Substitutions in a nanobody against a Desulfosporosinus excisionase-family protein

The target was an excisionase-family DNA-binding protein from Desulfosporosinus, possibly a single domain of it: MDDKRVSPLDLEDVMKISEIAKKVKVNSNTVTRWCNKGYFPNAFRVGSSWRIPRADVENYIRQQTEKEIREGS

The starting nanobody, numbered sequentially along its chain rather than by an antibody scheme, was: QVQLVESGGGLVQAGDSLRLSCAASGRTGGLLNLGWFRQAPGKERERVASIVVLTGKTDYADSVKGRFTISRDNAKRTLYLQMNTLKPEDTAVYYCAARTWEGRRYWGQGTQVTVSS

Predicted structure:
């Protein structure tokens, strides 16, 4: 299996809470809860603000949308 | 990598109801939004209804509000459009659509709905 580690370039491609919320059409509070639960393993803070690598967001979103389509909400 | 197949179209009379189905197969992770579009002859394709996968929030074109309902049966990977109180103006080819994380949109082949007066 190929390694899916986050590269240094992926840490330069990060998203803010608001960008994620807009892209996937959920409330910002939902995205904050995801961060606080640790669902984005390479997420970090700059001051009080979250920064989340795009790859972490994509992986989580693909998992959650597959679950929702397979199992329902 | 997603295949969408519509069914349930046909010829009905004004006032009738009809339910369209859309079966989704393939890689469904990353589908952010599911919806129905329609295209009448000589007109542009227009959005009819949509649903946000992660929240279940729905949205409808003004012309169908109160008459059409979008829903999902996720155990069968099926998207539905319940169309009540059909009008001749609803005559169109109806397309199932999905929008991905990358922003790509996939379309089904379409199913014809014809509403006679």
């Amino acid at each position: 299996m190929d390694d899916k580690r986050v590269s240094p370039l992926d840490l330069e491609d990060v998203m803010k809470i608001s960008e994620i919320a807009k892209k996937v059409k959920v409330n910002s509070n939902t995205v904050t809860r995801w961060c606080n639960k640790g669902y984005f393993p390479n997420a970090f803070r700059v001051g009080s603000s979250w920064r989340i690598p795009r790859a972490d967001v994509e992986n989580y979103i693909r998992q959650q949308t597959e679950k929702e389509i397979r199992e329902g909400s | 990598q997603v295949q969408l197949v519509e069914s349930g179209g046909g010829l009905v009379q004004a006032g009738d109801s009809l339910r369209l189905s859309c079966a989704a197969s393939g890689r469904t992770g990353g589908l952010l939004n599911l919806g129905w579009f329609r295209q009448a002859p000589g007109k542009e394709r227009e959005r009819v209804a949509s649903i946000v996968v992660l929240t279940g929030k729905t949205d409808y074109a003004d012309s169908v509000k109160g008459r059409f309902t979008i829903s999902r049966d996720n155990a069968k990977r099926t998207l539905y459009l319940q169309m009540n109180t059909l009008k001749p103006e609803d005559t169109a080819v109806y397309y199932c659509a999905a929008r991905t994380w990358e922003g790509r949109r996939y379309w089904g082949q379409g199913t014809q709905v014809t509403v006679s007066s």

All structures and effects on binding here are computed predictions, presumably reasonable, and none was measured.

The first step was T28L+L31I in CDR1, and its predicted effect was positive. Both binder positions had rested against Ile69, in the target's C-terminal helix. Ile31 kept that contact, while Leu28 kept it and also reached the target's Arg70. A longer, nonpolar side chain plausibly covered more of this helix surface, although the two substitutions were not separated here. This variant became the parent.

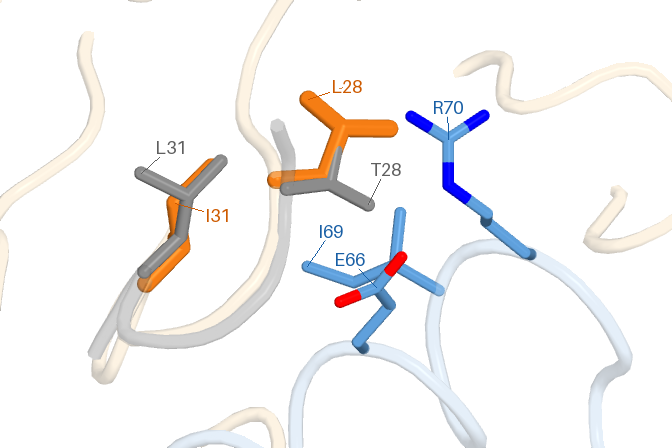
T28L+L31I beside the target's Glu66, Ile69 and Arg70, with old side chains in gray, new ones in orange and target residues in blue. Only one of the repeated predictions is pictured each time, with dashes for its possible hydrogen bonds; some don't hold up in repeat predictions, and the text doesn't count them.

With L54S in CDR2, the modelled interface deteriorated sharply. The parent's Leu54 lay against the target's helical Gln64 and Thr65, whereas the serine variant could not be placed reliably on the target. Serine is short and polar, so the likely cost was the loss of leucine's hydrophobic bulk.

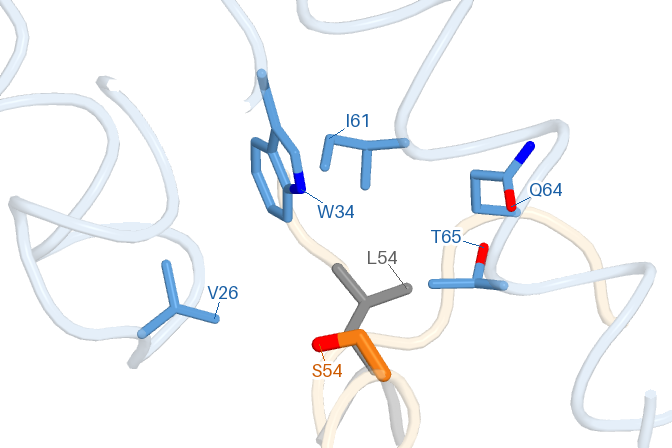
L54S laid onto the parent's pose, with the target's Val26, Trp34, Ile61, Gln64 and Thr65.

V53P+T55S, on either side of that leucine, had a strongly negative predicted effect. Val53 had touched the target's Thr65 and Ile69, and Thr55 its loop residue Val26. No dependable binding arrangement emerged afterwards. Proline may have distorted CDR2, and serine lacks threonine's methyl group, but their shares of the loss were unknown.

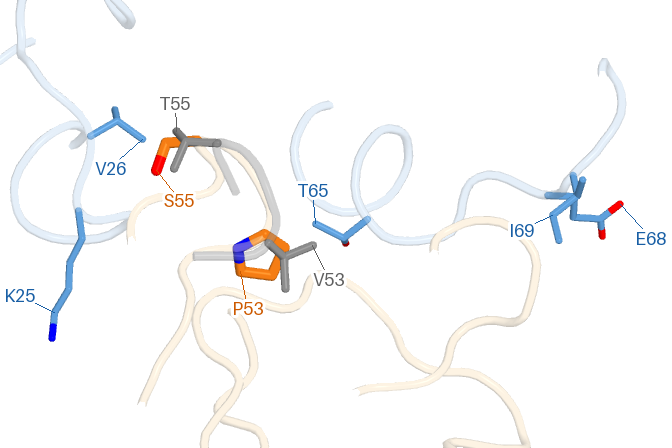
V53P+T55S with the target's Lys25, Val26, Thr65, Glu68 and Ile69.

The next step combined L32R+T55S, and the modelled interface deteriorated badly, leaving the nanobody's position uncertain. Leu32 in CDR1 had met the target's Val24. Arginine would bring a positive charge to this nonpolar spot, which is flanked by the target's Lys23 and Lys25. That was a plausible mismatch, though the trimmed contact between binder position 55 and Val26 could also have contributed.

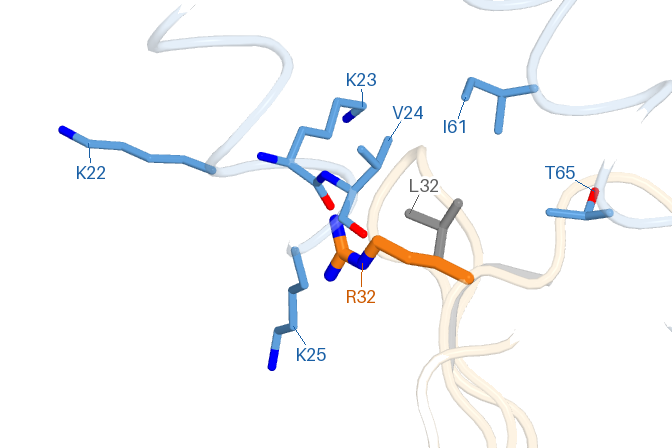
L32R laid onto the parent's pose, with the target's Lys22, Lys23, Val24, Lys25, Ile61 and Thr65.

For L32W+E102W, the predicted effect was strongly negative. Besides Leu32's contact with Val24, the parent had a salt bridge from Glu102 in CDR3 to the target's Arg62, although Glu102 also sat near the like-charged Glu58. The variant had no trustworthy placement. Tryptophan could not preserve the salt bridge and may have been too bulky at position 32; either could explain the result.

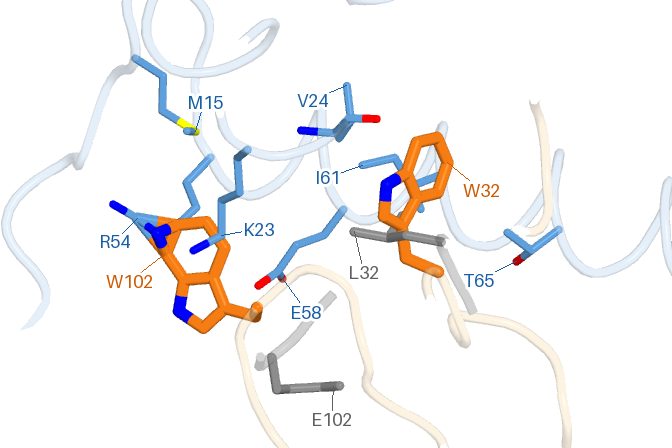
L32W+E102W with the target's Met15, Lys23, Val24, Arg54, Glu58, Ile61 and Thr65.

G30S in CDR1 made the modelled interface deteriorate severely. Gly30 had formed a backbone hydrogen bond to the target's Thr65, and with serine the complex was no longer well defined. Glycine permits close approach and unusual backbone angles, so even a small side chain may have crowded the helix or reshaped the loop.

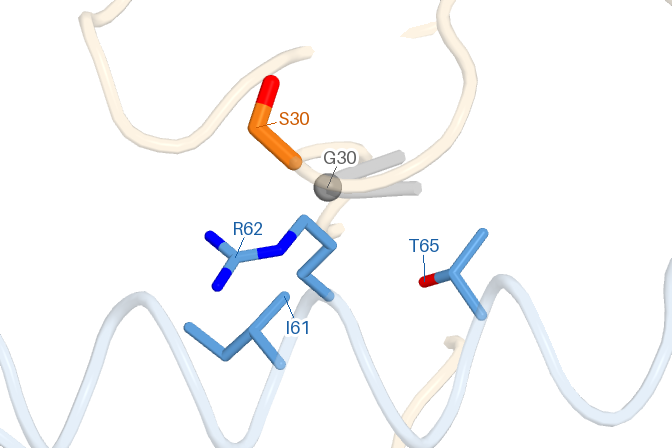
G30S with the target's Ile61, Arg62 and Thr65.

L32V+L54Y had a large negative predicted effect. The nanobody adopted a different pose, in which binder position 32 exchanged the target's Val24 for Thr65, and position 54 exchanged Gln64 and Thr65 for Val24 and Ile61. Shrinking one leucine while enlarging the other apparently disturbed the fit, though neither substitution could be blamed individually.

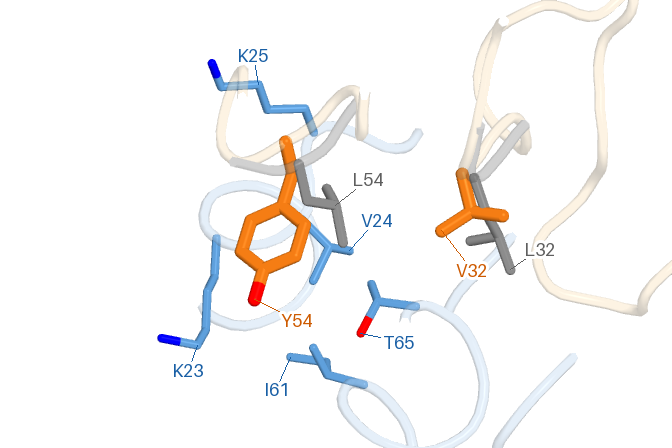
L32V+L54Y with the parent laid onto the new pose, showing the target's Lys23, Val24, Lys25, Ile61 and Thr65.

When L32M was tried alone, the modelled interface deteriorated greatly. Met32 kept the target's Val24 and added Ile61, but framework contacts disappeared. The binder's Arg72 lost its hydrogen bond to the Glu68 backbone, Asn74 left the target's Gly72, and Arg77 no longer lay near the like-charged Arg70. The longer side chain may have shifted the nanobody, so that a local gain cost contacts elsewhere. Across the variants at position 32, leucine's particular shape seemed to matter more than hydrophobicity alone.

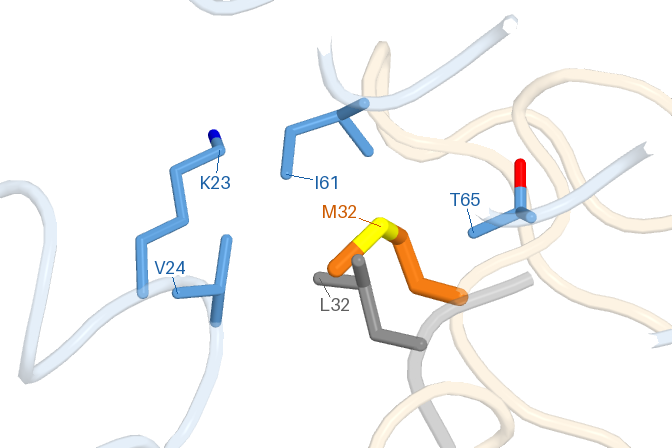
L32M with the target's Lys23, Val24, Ile61 and Thr65.

The predicted effect of I31P+E102R was heavily negative. Ile31 had covered the target's Ile69 and Glu102 had paired with Arg62, but the variant found no convincing place to dock. Arginine might have suited the target's Glu58, yet would also have faced Arg62 with a like charge. Proline's constraint on CDR1 was an equally possible cause.

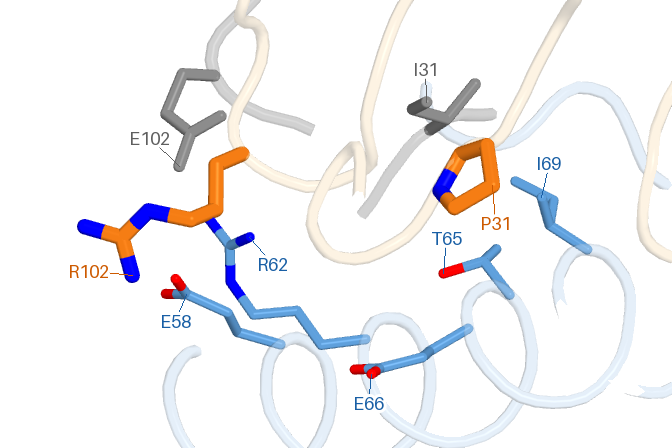
I31P+E102R laid onto the parent's pose, with the target's Glu58, Arg62, Thr65, Glu66 and Ile69.

With N33Y, at the end of CDR1, the modelled interface deteriorated drastically and the pose became unreliable. Asn33 had made no consistent contact with the target, so the contacts did not explain this. The larger ring may have disturbed the nanobody's own loops.

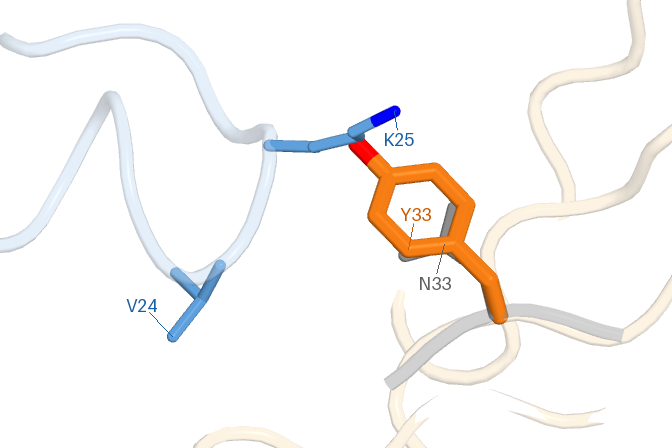
N33Y laid onto the parent's pose, with the target's Val24 and Lys25.

L28T+V52A had a negative predicted effect, milder than the preceding losses. The restored Thr28 kept the target's Ile69 but lost Arg70, and Ala52 in CDR2 lost valine's contact with Lys25. Elsewhere, the binder's Trp101 lost its hydrogen bond to Glu58, and Arg77 was no longer close to Arg70. Both side chains had become smaller, so reduced packing was a likely cause. This agreed with a benefit from Leu28 without isolating it.

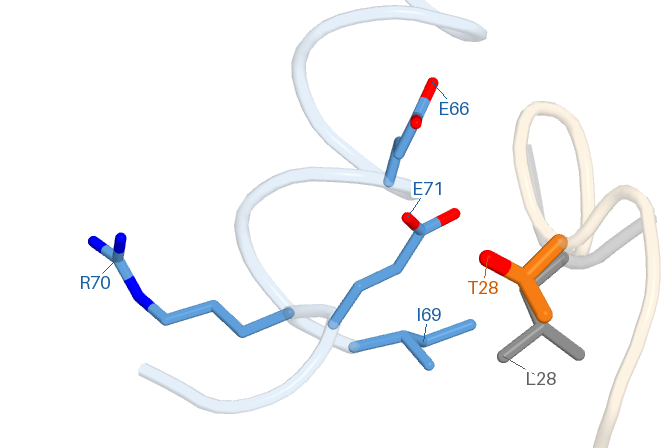
L28T with the target's Glu66, Ile69, Arg70 and Glu71.

R99F+W101R in CDR3 caused the modelled interface to deteriorate steeply, with no credible pose remaining. Arg99 had merely sat near the target's like-charged Lys25. Trp101, however, had nestled among Met15, Lys23, Val24, Val57, Glu58 and Ile61, hydrogen bonding to Glu58 and, through a backbone interaction, to Lys23. Losing that ring was the likelier cause, though this pair could not establish it.

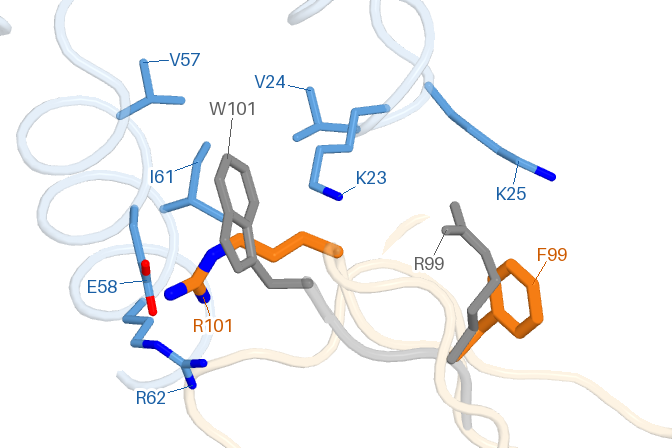
R99F+W101R laid onto the parent's pose, with the target's Lys23, Val24, Lys25, Val57, Glu58, Ile61 and Arg62.

For I31A+V52Q, the predicted effect was very negative. The parent's contacts from Ile31 to the target's Ile69 and from Val52 to Lys25 gave way to an ill-defined complex. Alanine offers little nonpolar surface, and glutamine is longer and more polar than valine, so either could have spoiled the packing.

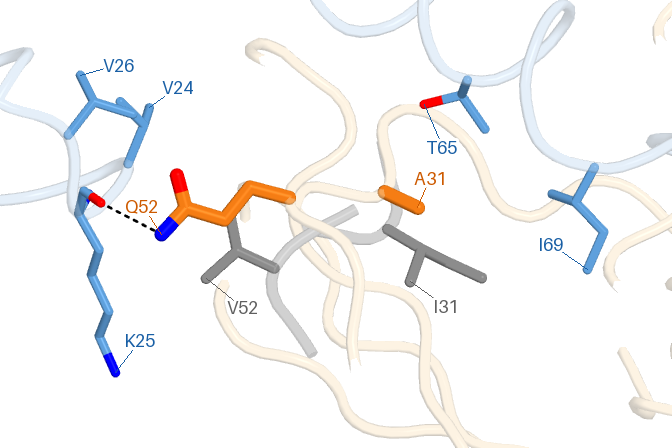
I31A+V52Q with the target's Val24, Lys25, Val26, Thr65 and Ile69.

W101R was then tried by itself, and the modelled interface deteriorated sharply. This substitution alone was enough to abolish a reliable pose. Arginine could in principle pair with the target's Glu58, but presumably could not replace the broad ring against Met15, Val24, Val57 and Ile61.

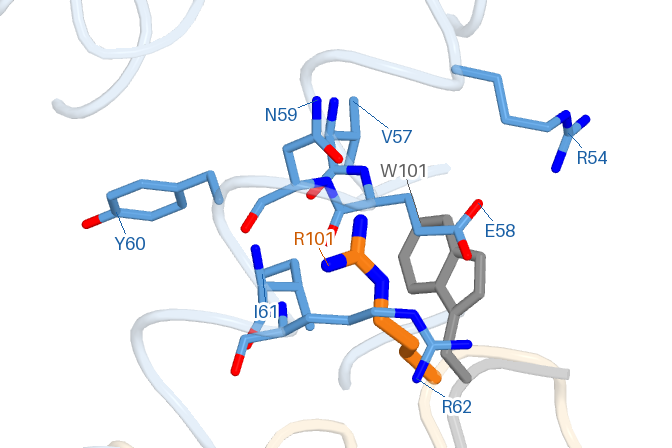
W101R laid onto the parent's pose, with the target's Arg54, Val57, Glu58, Asn59, Tyr60, Ile61 and Arg62.

With R99N in CDR3, the modelled interface improved. Arg99 had held a positive charge near the target's Lys25, while the shorter, neutral Asn99 made no persistent contact. The gain therefore probably came from relieving repulsion. Phe99 had removed the same charge, but alongside W101R, which would have masked any benefit. R99N was carried into the parent.

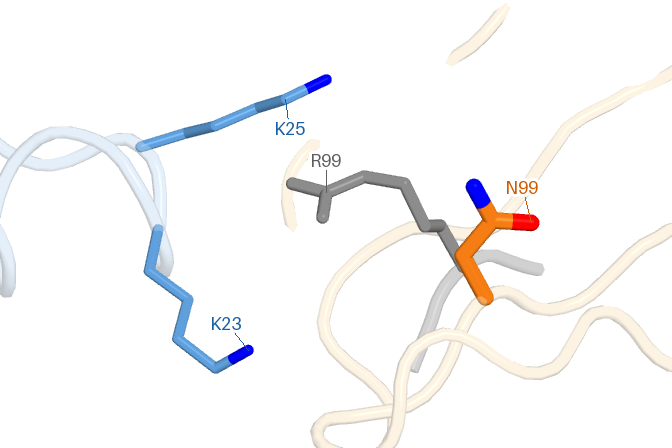
R99N with the target's Lys23 and Lys25.

G29Y in CDR1 had a strongly negative predicted effect. Gly29 had formed a backbone hydrogen bond to the target's Arg62, and the tyrosine variant could not be positioned with any certainty. As at Gly30, the loop probably needed glycine's small size or flexibility to lie against the helix.

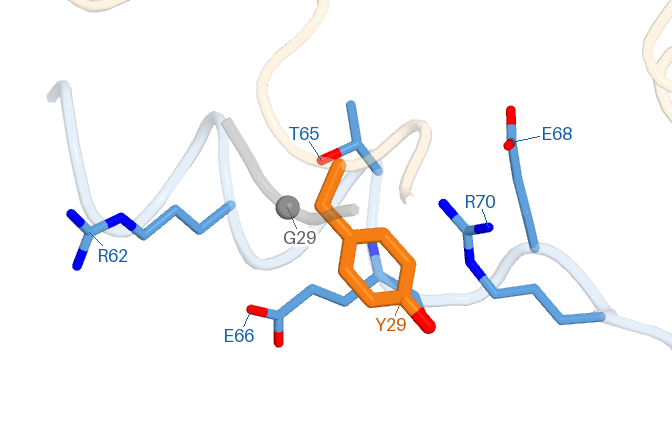
G29Y with the target's Arg62, Thr65, Glu66, Glu68 and Arg70.

The best design overall carried T28L+L31I+R99N, and its confidently modelled interface was greatly improved over the start: QVQLVESGGGLVQAGDSLRLSCAASGRLGGILNLGWFRQAPGKERERVASIVVLTGKTDYADSVKGRFTISRDNAKRTLYLQMNTLKPEDTAVYYCAANTWEGRRYWGQGTQVTVSS

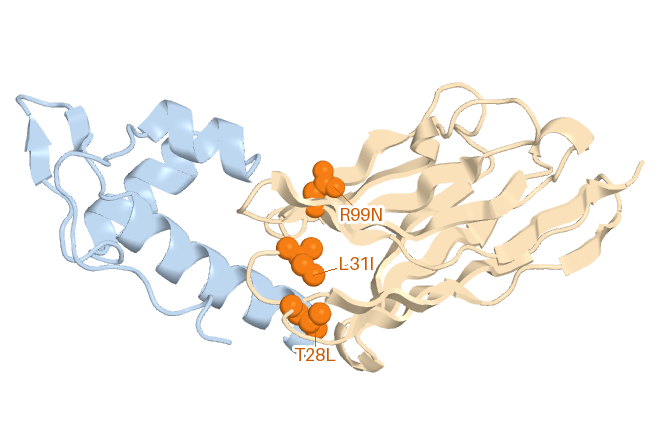
The final complex, with the target in pale blue, the binder in pale orange and side chains that differ from the start as orange spheres.

The predictions favored a binder that covered the target's nonpolar surfaces with closely fitting side chains. Trp101 filled the patch around Met15, Val24, Val57 and Ile61, Leu32 met Val24, and Leu54 spanned Val24, Val26, Gln64 and Thr65. Leu28, Ile31 and Val53 gathered around Ile69, while Val52 and Thr55 touched the Lys25–Val26 loop, though these five were tested only in pairs. Gly29 and Gly30 supplied backbone hydrogen bonds to Arg62 and Thr65. The final model also paired the binder's Glu102 with Arg62 and its framework Arg72 with Glu68, neither tested in isolation.

The predictions further favored a neutral residue at binder position 99, near the target's Lys25. They argued against adding side chains at the two glycines, reshaping Leu32, making position 54 small and polar, placing a bulky ring at position 33, or trading Trp101 for a positive charge.